User: What is the target, and where does the binder sit on it?

Target sequence: MAVTPFELARIAAVAADDKKAKDILVLDLSDQTDVCDYFVICTGDNARMADSIVDEIREKIRKNTGLSPLSTEGREGLKWILVDYGSVVVHVFQPEVRDYYRLERLWEDAPRVDVGLEA

Starting nanobody: QVQLQESGGGLVQPGGSLRLSCAASGFIDGNALMSWVRQAPGEGREWVSFITDGPGRTYYADSVKGRFTIARDNVKNTLYLLMDSLKSDDTAVYYCAKSESLWAPAFVEYWGQGTQVTVSS

A model of the two together, with the target as the first chain:
């Protein structure tokens, strides 16, 4: 079944939350760029947690949609992992790297999207 | 294949200015993420600035914000870093970099050879 970009972003965010990712942020880029529709940004406190978050995101998306990533970057370093699904790009950071680049500030004009995560 | 070559480094007094250039051989998409990265002796790499998404989105590290300006010229296939109000802490080798991703500067596909900037006081 076809999945909308919003539903794909939601699945990614829920998967990240299930693995205790911190500071999960979904940005709507559809009016900002033609290249993708959403960023899903989150934080894993260390390399093991970041890797686990990525694994859960990939597993949940595959189970729910059948999709695999177009590419995955940064798995060897695990400080910033990028998982590219085309319409949705997932960013999993360790805290120091997230604070250094402040990716969400680069796209600060993009609306933040509520995907209904439990507190 | 792409080769990146920096120029414009040198010795300058505090408060001075330099303009770094990075000439690319081969094709670089006009939307590509391009960076200036510096490394002082014995220190890690610092992403000083990057530009992505066409003419459009620029990042500056807090240490250089307001003093440095990144620009690209897609006709000349050249990336620039305009450095004003230079401080001794800016002393480093400066590298031009082209990233694999439009979204993340750290995943570098091509590095330049570097150009030395020395700010002597």
């Amino acid at each position: 079944m076809a999945v909308t970009p919003f539903e794909l972003a939601r699945i990614a965010a829920v998967a990240a939350d299930d693995k205790k990712a911190k500071d999960i942020l979904v940005l709507d880029l559809s009016d900002q760029t033609d290249v993708c529709d959403y960023f899903v940004i989150c934080t894993g406190d260390n390399a093991r947690m970041a890797d686990s978050i990525v694994d859960e995101i990939r597993e949940k998306i595959r189970k729910n949609t059948g999709l695999s990533p177009l590419s995955t970057e940064g798995r060897e370093g695990l400080k910033w992992i990028l998982v590219d699904y085309g319409s949705v790009v997932v960013h999993v950071f360790q805290p120091e790297v997230r604070d250094y680049y402040r990716l969400e500030r680069l796209w600060e004009d993009a609306p933040r999207v509520d995907v209904g995560l439990e507190a | 294949q792409v080769q990146l070559q920096e120029s414009g480094g040198g010795l300058v007094q505090p408060g001075g200015s330099l303009r770094l250039s990075c000439a690319a051989s081969g094709f670089i998409d006009g939307n590509a993420l391009m960076s200036w990265v510096r490394q002082a002796p014995g220190e890690g790499r610092e992403w000083v600035s990057f530009i992505t998404d066409g003419p459009g989105r620029t990042y500056y590290a807090d240490s250089v914000k307001g003093r440095f300006t990144i620009a690209r010229d897609n006709v000349k296939n050249t990336l620039y870093l305009l450095m004003d109000s230079l401080k001794s802490d800016d002393t480093a080798v400066y590298y031009c970099a082209k990233s694999e991703s439009l979204w993340a500067p750290a995943f570098v596909e091509y590095w330049g050879q570097g150009t030395q900037v020395t700010v002597s006081s």

Model: The target is RsfS, a bacterial ribosomal silencing factor. The site spans strands, loops and a helical stretch, mixing hydrophobic and charged side chains. All structures and effects here come from a prediction model, so real binding may differ. Numbering is sequential along each chain, not by an antibody scheme.

User: Taking the best design so far as the incumbent, what does R57N do?

Model: Binder Arg57, in CDR2, forms a salt bridge with target Asp109, hydrogen-bonds to Gln32 and the Leu106 backbone, and lies against Leu106 and Trp107. Predicted affinity falls. The mutant cannot be placed reliably; asparagine probably lacks the reach and charge for these interactions.

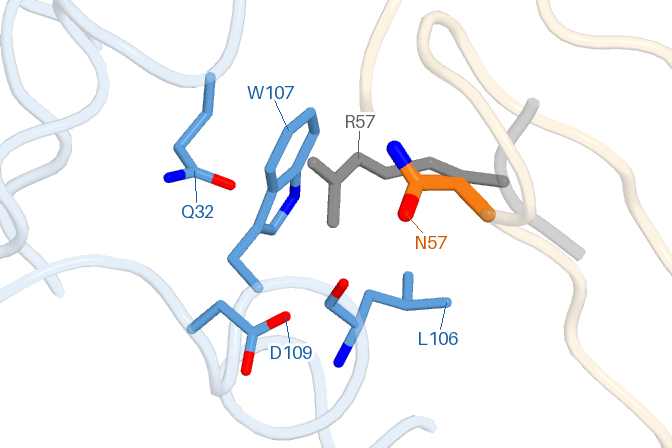
R57N with target Gln32, Leu106, Trp107 and Asp109, showing the old side chain gray, the new one orange and target residues blue. These views use one predicted model apiece and draw its polar contacts as dashes; the text follows the consensus of the predictions, so the two can differ.

User: What about F107M in CDR3?

Model: Binder Phe107 rests on target Glu73, Gly74, Trp80 and Leu82. The mutant scores below the incumbent. Its binding geometry is uncertain, but flexible methionine may cover this patch less well than a flat ring.

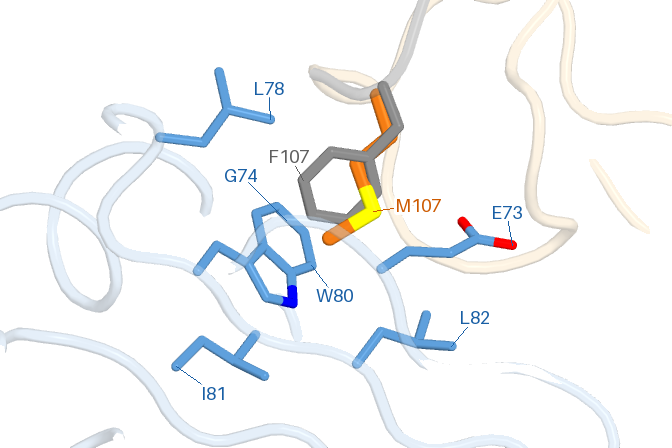
F107M with target Glu73, Gly74, Trp80 and Leu82.

User: And A106P next door?

Model: Binder Ala106 only grazes target Tyr101. Predicted affinity rises, making this mutant the incumbent. Proline contacts both Trp80 and Tyr101 on the target, and its ring may also stiffen CDR3 in a suitable shape.

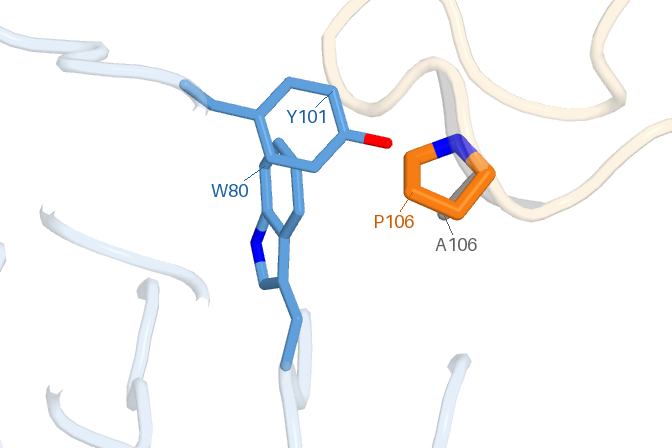
A106P with target Trp80 and Tyr101.

User: How does L102I compare?

Model: Binder Leu102, in CDR3, touches target Val35. Predicted affinity is about unchanged, so leucine stays. Isoleucine meets the same valine, and its similar size and hydrophobicity probably let it do the same job.

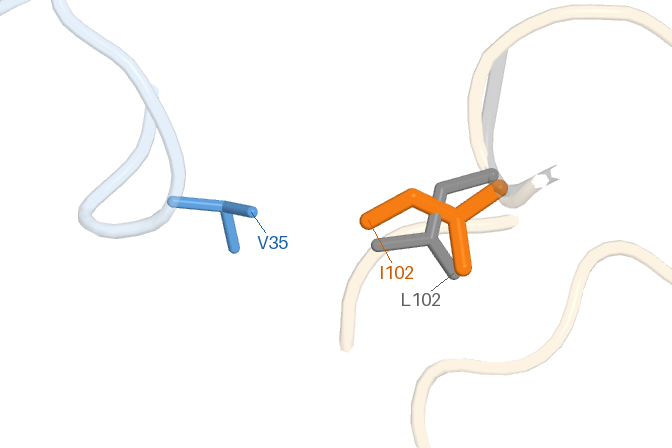
L102I beside target Val35.

User: What happens with W103Y?

Model: Binder Trp103, in CDR3, nestles among target Val35, Cys36, Phe39, Leu82, Val89 and Trp107. The mutant is far less likely to bind, by the model. No dependable arrangement emerges. Tyrosine presumably underfills this hydrophobic pocket while bringing a hydroxyl into it.

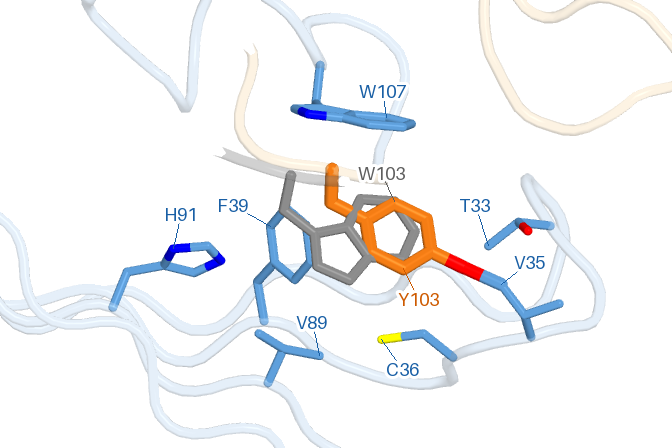
W103Y with target Val35, Cys36, Phe39, Val89 and Trp107.

User: And L102W?

Model: This replaces the binder leucine lying against target Val35. Predicted affinity falls. Tryptophan still reaches Val35, but binder Asp53 loses contact with target Trp107, suggesting that the added bulk shifts the neighboring interface.

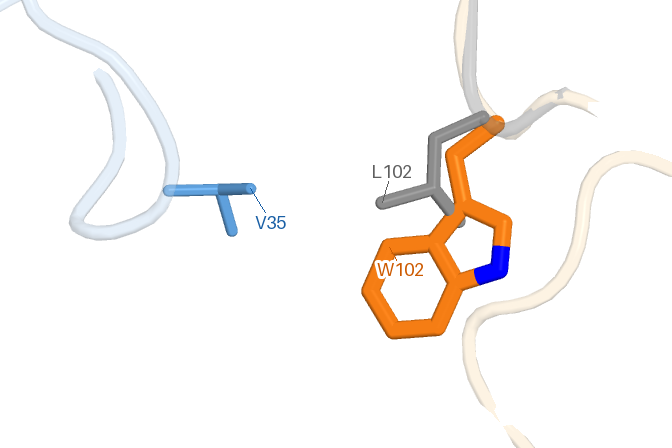
L102W beside target Val35.

User: What does Y59R do in CDR2?

Model: Binder Tyr59 hydrogen-bonds to the backbone of target Tyr100 and leans on Tyr101. The mutant scores far below the incumbent, and its placement is unreliable. Losing the ring probably costs packing, and a positive charge may be unwelcome near target Arg105.

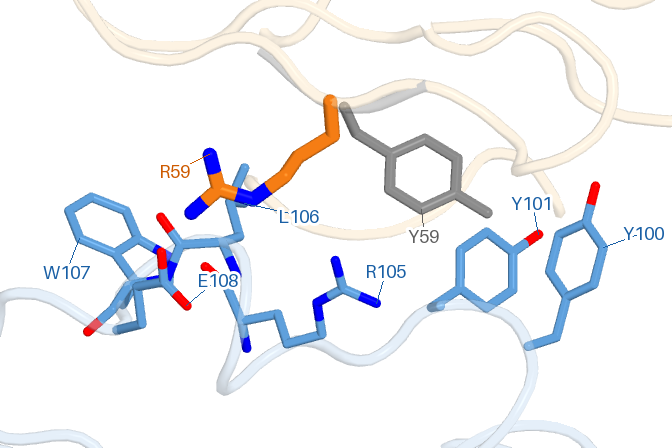
Y59R overlaid on the incumbent's pose, with target Tyr100, Tyr101, Arg105 and Leu106.

User: How about R57H?

Model: Binder Arg57 engages target Gln32, Leu106, Trp107 and Asp109. With histidine, binding is less likely, by the model, and no trustworthy complex appears. Like asparagine, histidine is short and largely uncharged, so it probably cannot replace the salt bridge.

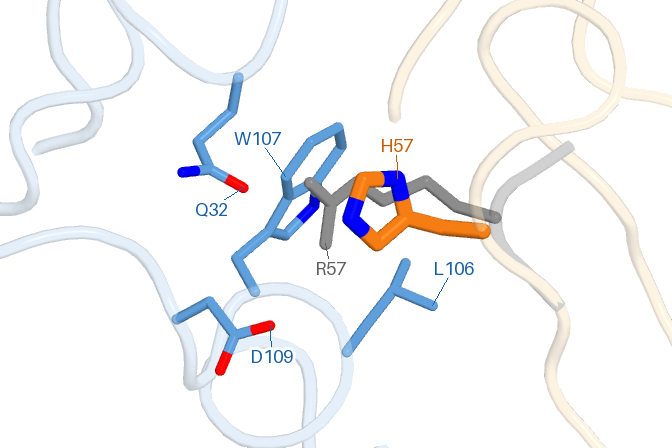
R57H with target Gln32, Leu106, Trp107 and Asp109.

User: What about A104L?

Model: Binder Ala104, in CDR3, sits against target Trp80. Predicted affinity falls sharply. The model cannot dock the mutant with confidence; a plausible reason is that a space suited to a methyl group cannot hold leucine.

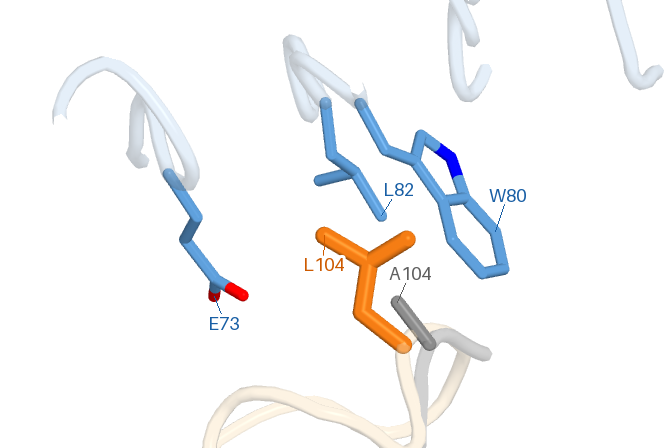
A104L with target Glu73, Trp80 and Leu82.

User: And Y59F?

Model: Binder Tyr59 touches target Tyr101 and hydrogen-bonds to the Tyr100 backbone. The mutant scores far above the incumbent and replaces it, carrying Pro106 along. Phenylalanine gives up the hydrogen bond but lies against both tyrosines. Binder Arg57 trades its hydrogen bond to target Gln32 for packing, and binder Lys65 is no longer near the like charge of target Arg105. Burying the hydroxyl may cost more than its hydrogen bond repays.

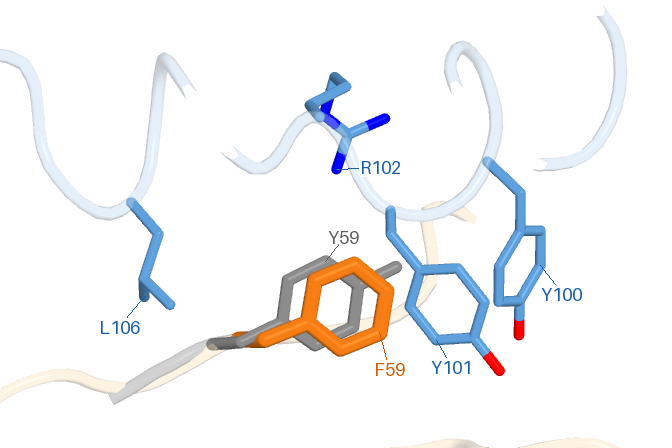
Y59F with target Tyr100, Tyr101, Arg102 and Leu106.

User: What does D53I do?

Model: Binder Asp53, in CDR2, now only brushes target Gln32, Thr33 and Trp107. Predicted affinity falls steeply, leaving the bound arrangement uncertain. Such light contacts do not explain the loss; aspartate may support the shape of its own loop.

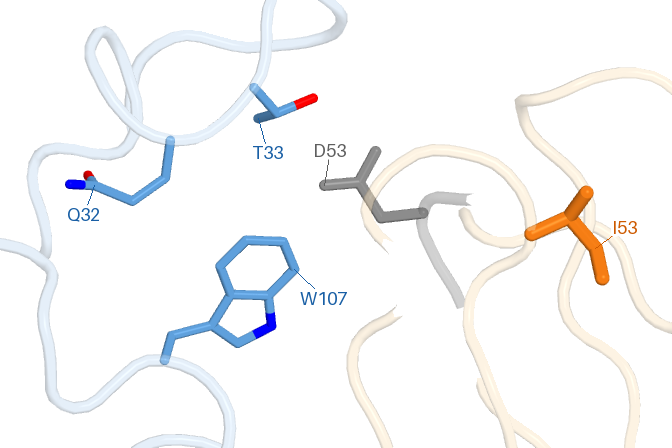
D53I overlaid on the incumbent's pose, with target Gln32, Thr33 and Trp107.

User: How does L102W fare with Phe59 in the binder?

Model: Binder Leu102 still touches target Val35. The mutant scores below the incumbent. Tryptophan keeps that contact, but binder Trp103 loses target Leu82, so bulk here may disturb the neighbor's fit.

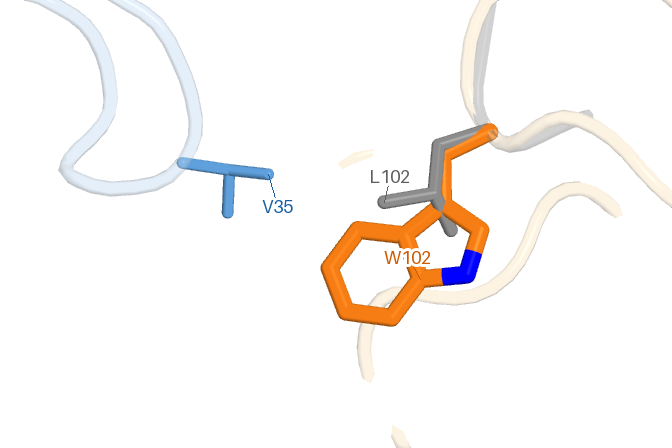
L102W with target Val35.

User: And W103F?

Model: Binder Trp103 occupies the pocket of target Val35, Cys36, Phe39, Leu82, Val89 and Trp107. The mutant is less likely to bind, by the model. Phenylalanine loses Leu82 and Trp107 but keeps the rest, while binder Arg57 returns to hydrogen-bonding with target Gln32. As with tyrosine, a single ring seems too small.

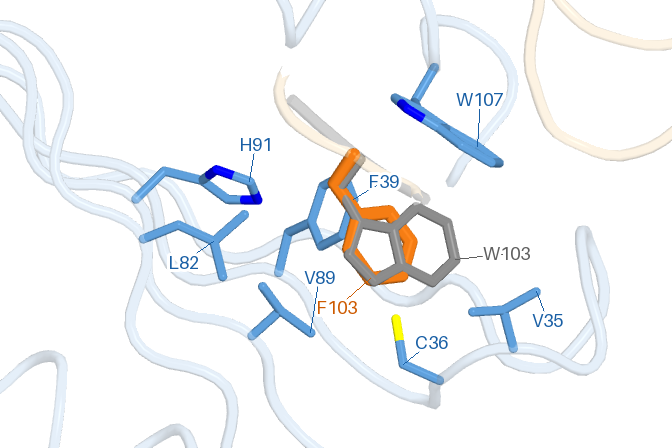
W103F with target Val35, Cys36, Phe39, Leu82, Val89 and Trp107.

User: What happens with S101N?

Model: Binder Ser101, in CDR3, scarcely reaches target Leu82. Predicted affinity rises, and Asn101 joins the incumbent. Its longer side chain hydrogen-bonds to target Glu73, which probably helps, even though binder Lys65 is again near target Arg105.

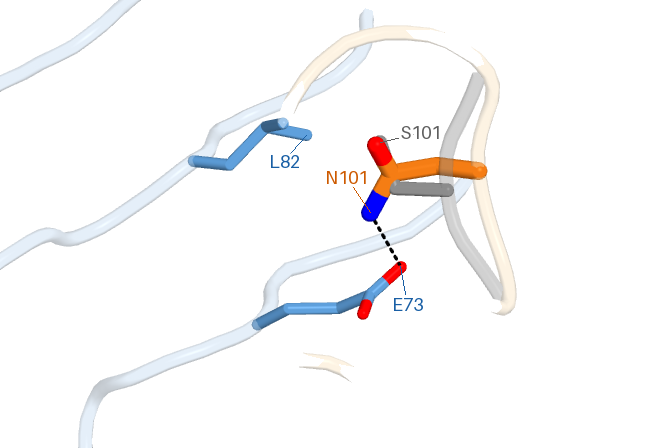
S101N with target Glu73 and Leu82.

User: What about D53I on this incumbent?

Model: Here binder Asp53 has no consistent target partner. The mutant scores far below the incumbent. Isoleucine finds no partner either, while binder Asn31 gains contact with target Val35 and binder Arg57 stops packing against target Gln32. Direct contacts offer no explanation, so an effect on loop shape remains plausible.

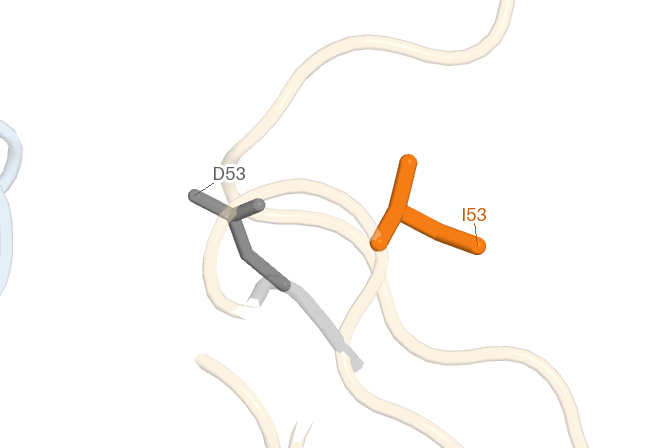
D53I, with no target residue close enough to draw.

User: And the reversal, F59Y?

Model: Binder Phe59 rests against target Tyr100 and Tyr101. Predicted affinity falls, so phenylalanine stays. Tyrosine restores the hydrogen bond to the Tyr100 backbone, and binder Asp53 and Arg57 gain hydrogen bonds to target Thr33 and Gln32, respectively. Extra hydrogen bonds need not help: this spot seems to prefer a nonpolar ring.

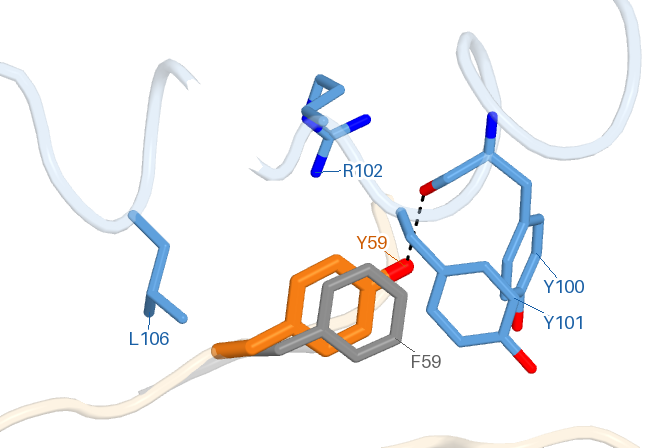
F59Y with target Tyr100, Tyr101, Arg102 and Leu106.

User: What does E100K do?

Model: Binder Glu100, in CDR3, holds a negative charge close to target Glu73. The mutant is more likely to bind, by the model, and becomes the incumbent. Lysine forms a salt bridge with Glu73, while binder Asn101 loses its hydrogen bond there. Turning repulsion into attraction probably outweighs that loss.

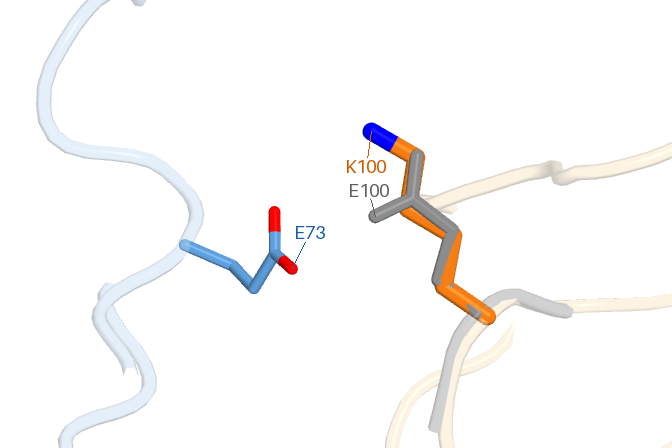
E100K beside target Glu73.

User: Which design is best overall?

Model: The one combining Y59F, E100K, S101N and A106P, which scores far above the start and has a confidently predicted interface.

Its sequence: QVQLQESGGGLVQPGGSLRLSCAASGFIDGNALMSWVRQAPGEGREWVSFITDGPGRTFYADSVKGRFTIARDNVKNTLYLLMDSLKSDDTAVYYCAKSKNLWAPPFVEYWGQGTQVTVSS

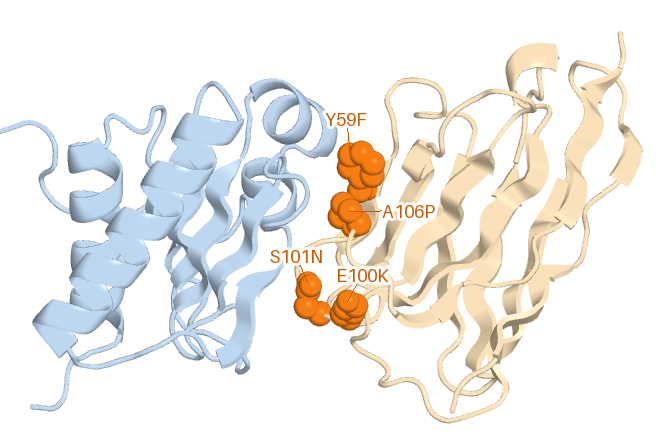
The whole final complex, with the target pale blue, the binder pale orange and the side chains changed by Y59F, E100K, S101N and A106P as orange spheres.

User: What does this target want from a binder?

Model: The predictions favor a closely fitted hydrophobic core. In the binder's CDR3, that means tryptophan at 103 for the pocket around target Phe39, with phenylalanine at 107, small alanine at 104 and proline at 106 against target Trp80. Binder position 102 suits leucine or isoleucine, and 59 suits phenylalanine against target Tyr100 and Tyr101.

Around that core, they favor complementary charges: binder Arg57 for target Asp109, and binder Lys100 for target Glu73. Binder Asn101 is favored too, though its benefit alongside Lys100 is not isolated.

On the binder, the predictions argue against bulk at 102 or 104, smaller rings at 103, methionine at 107, shorter side chains at 57, a hydroxyl or positive charge at 59, and negative charge at 100. They also disfavor replacing Asp53 with isoleucine, however little that aspartate touches the target.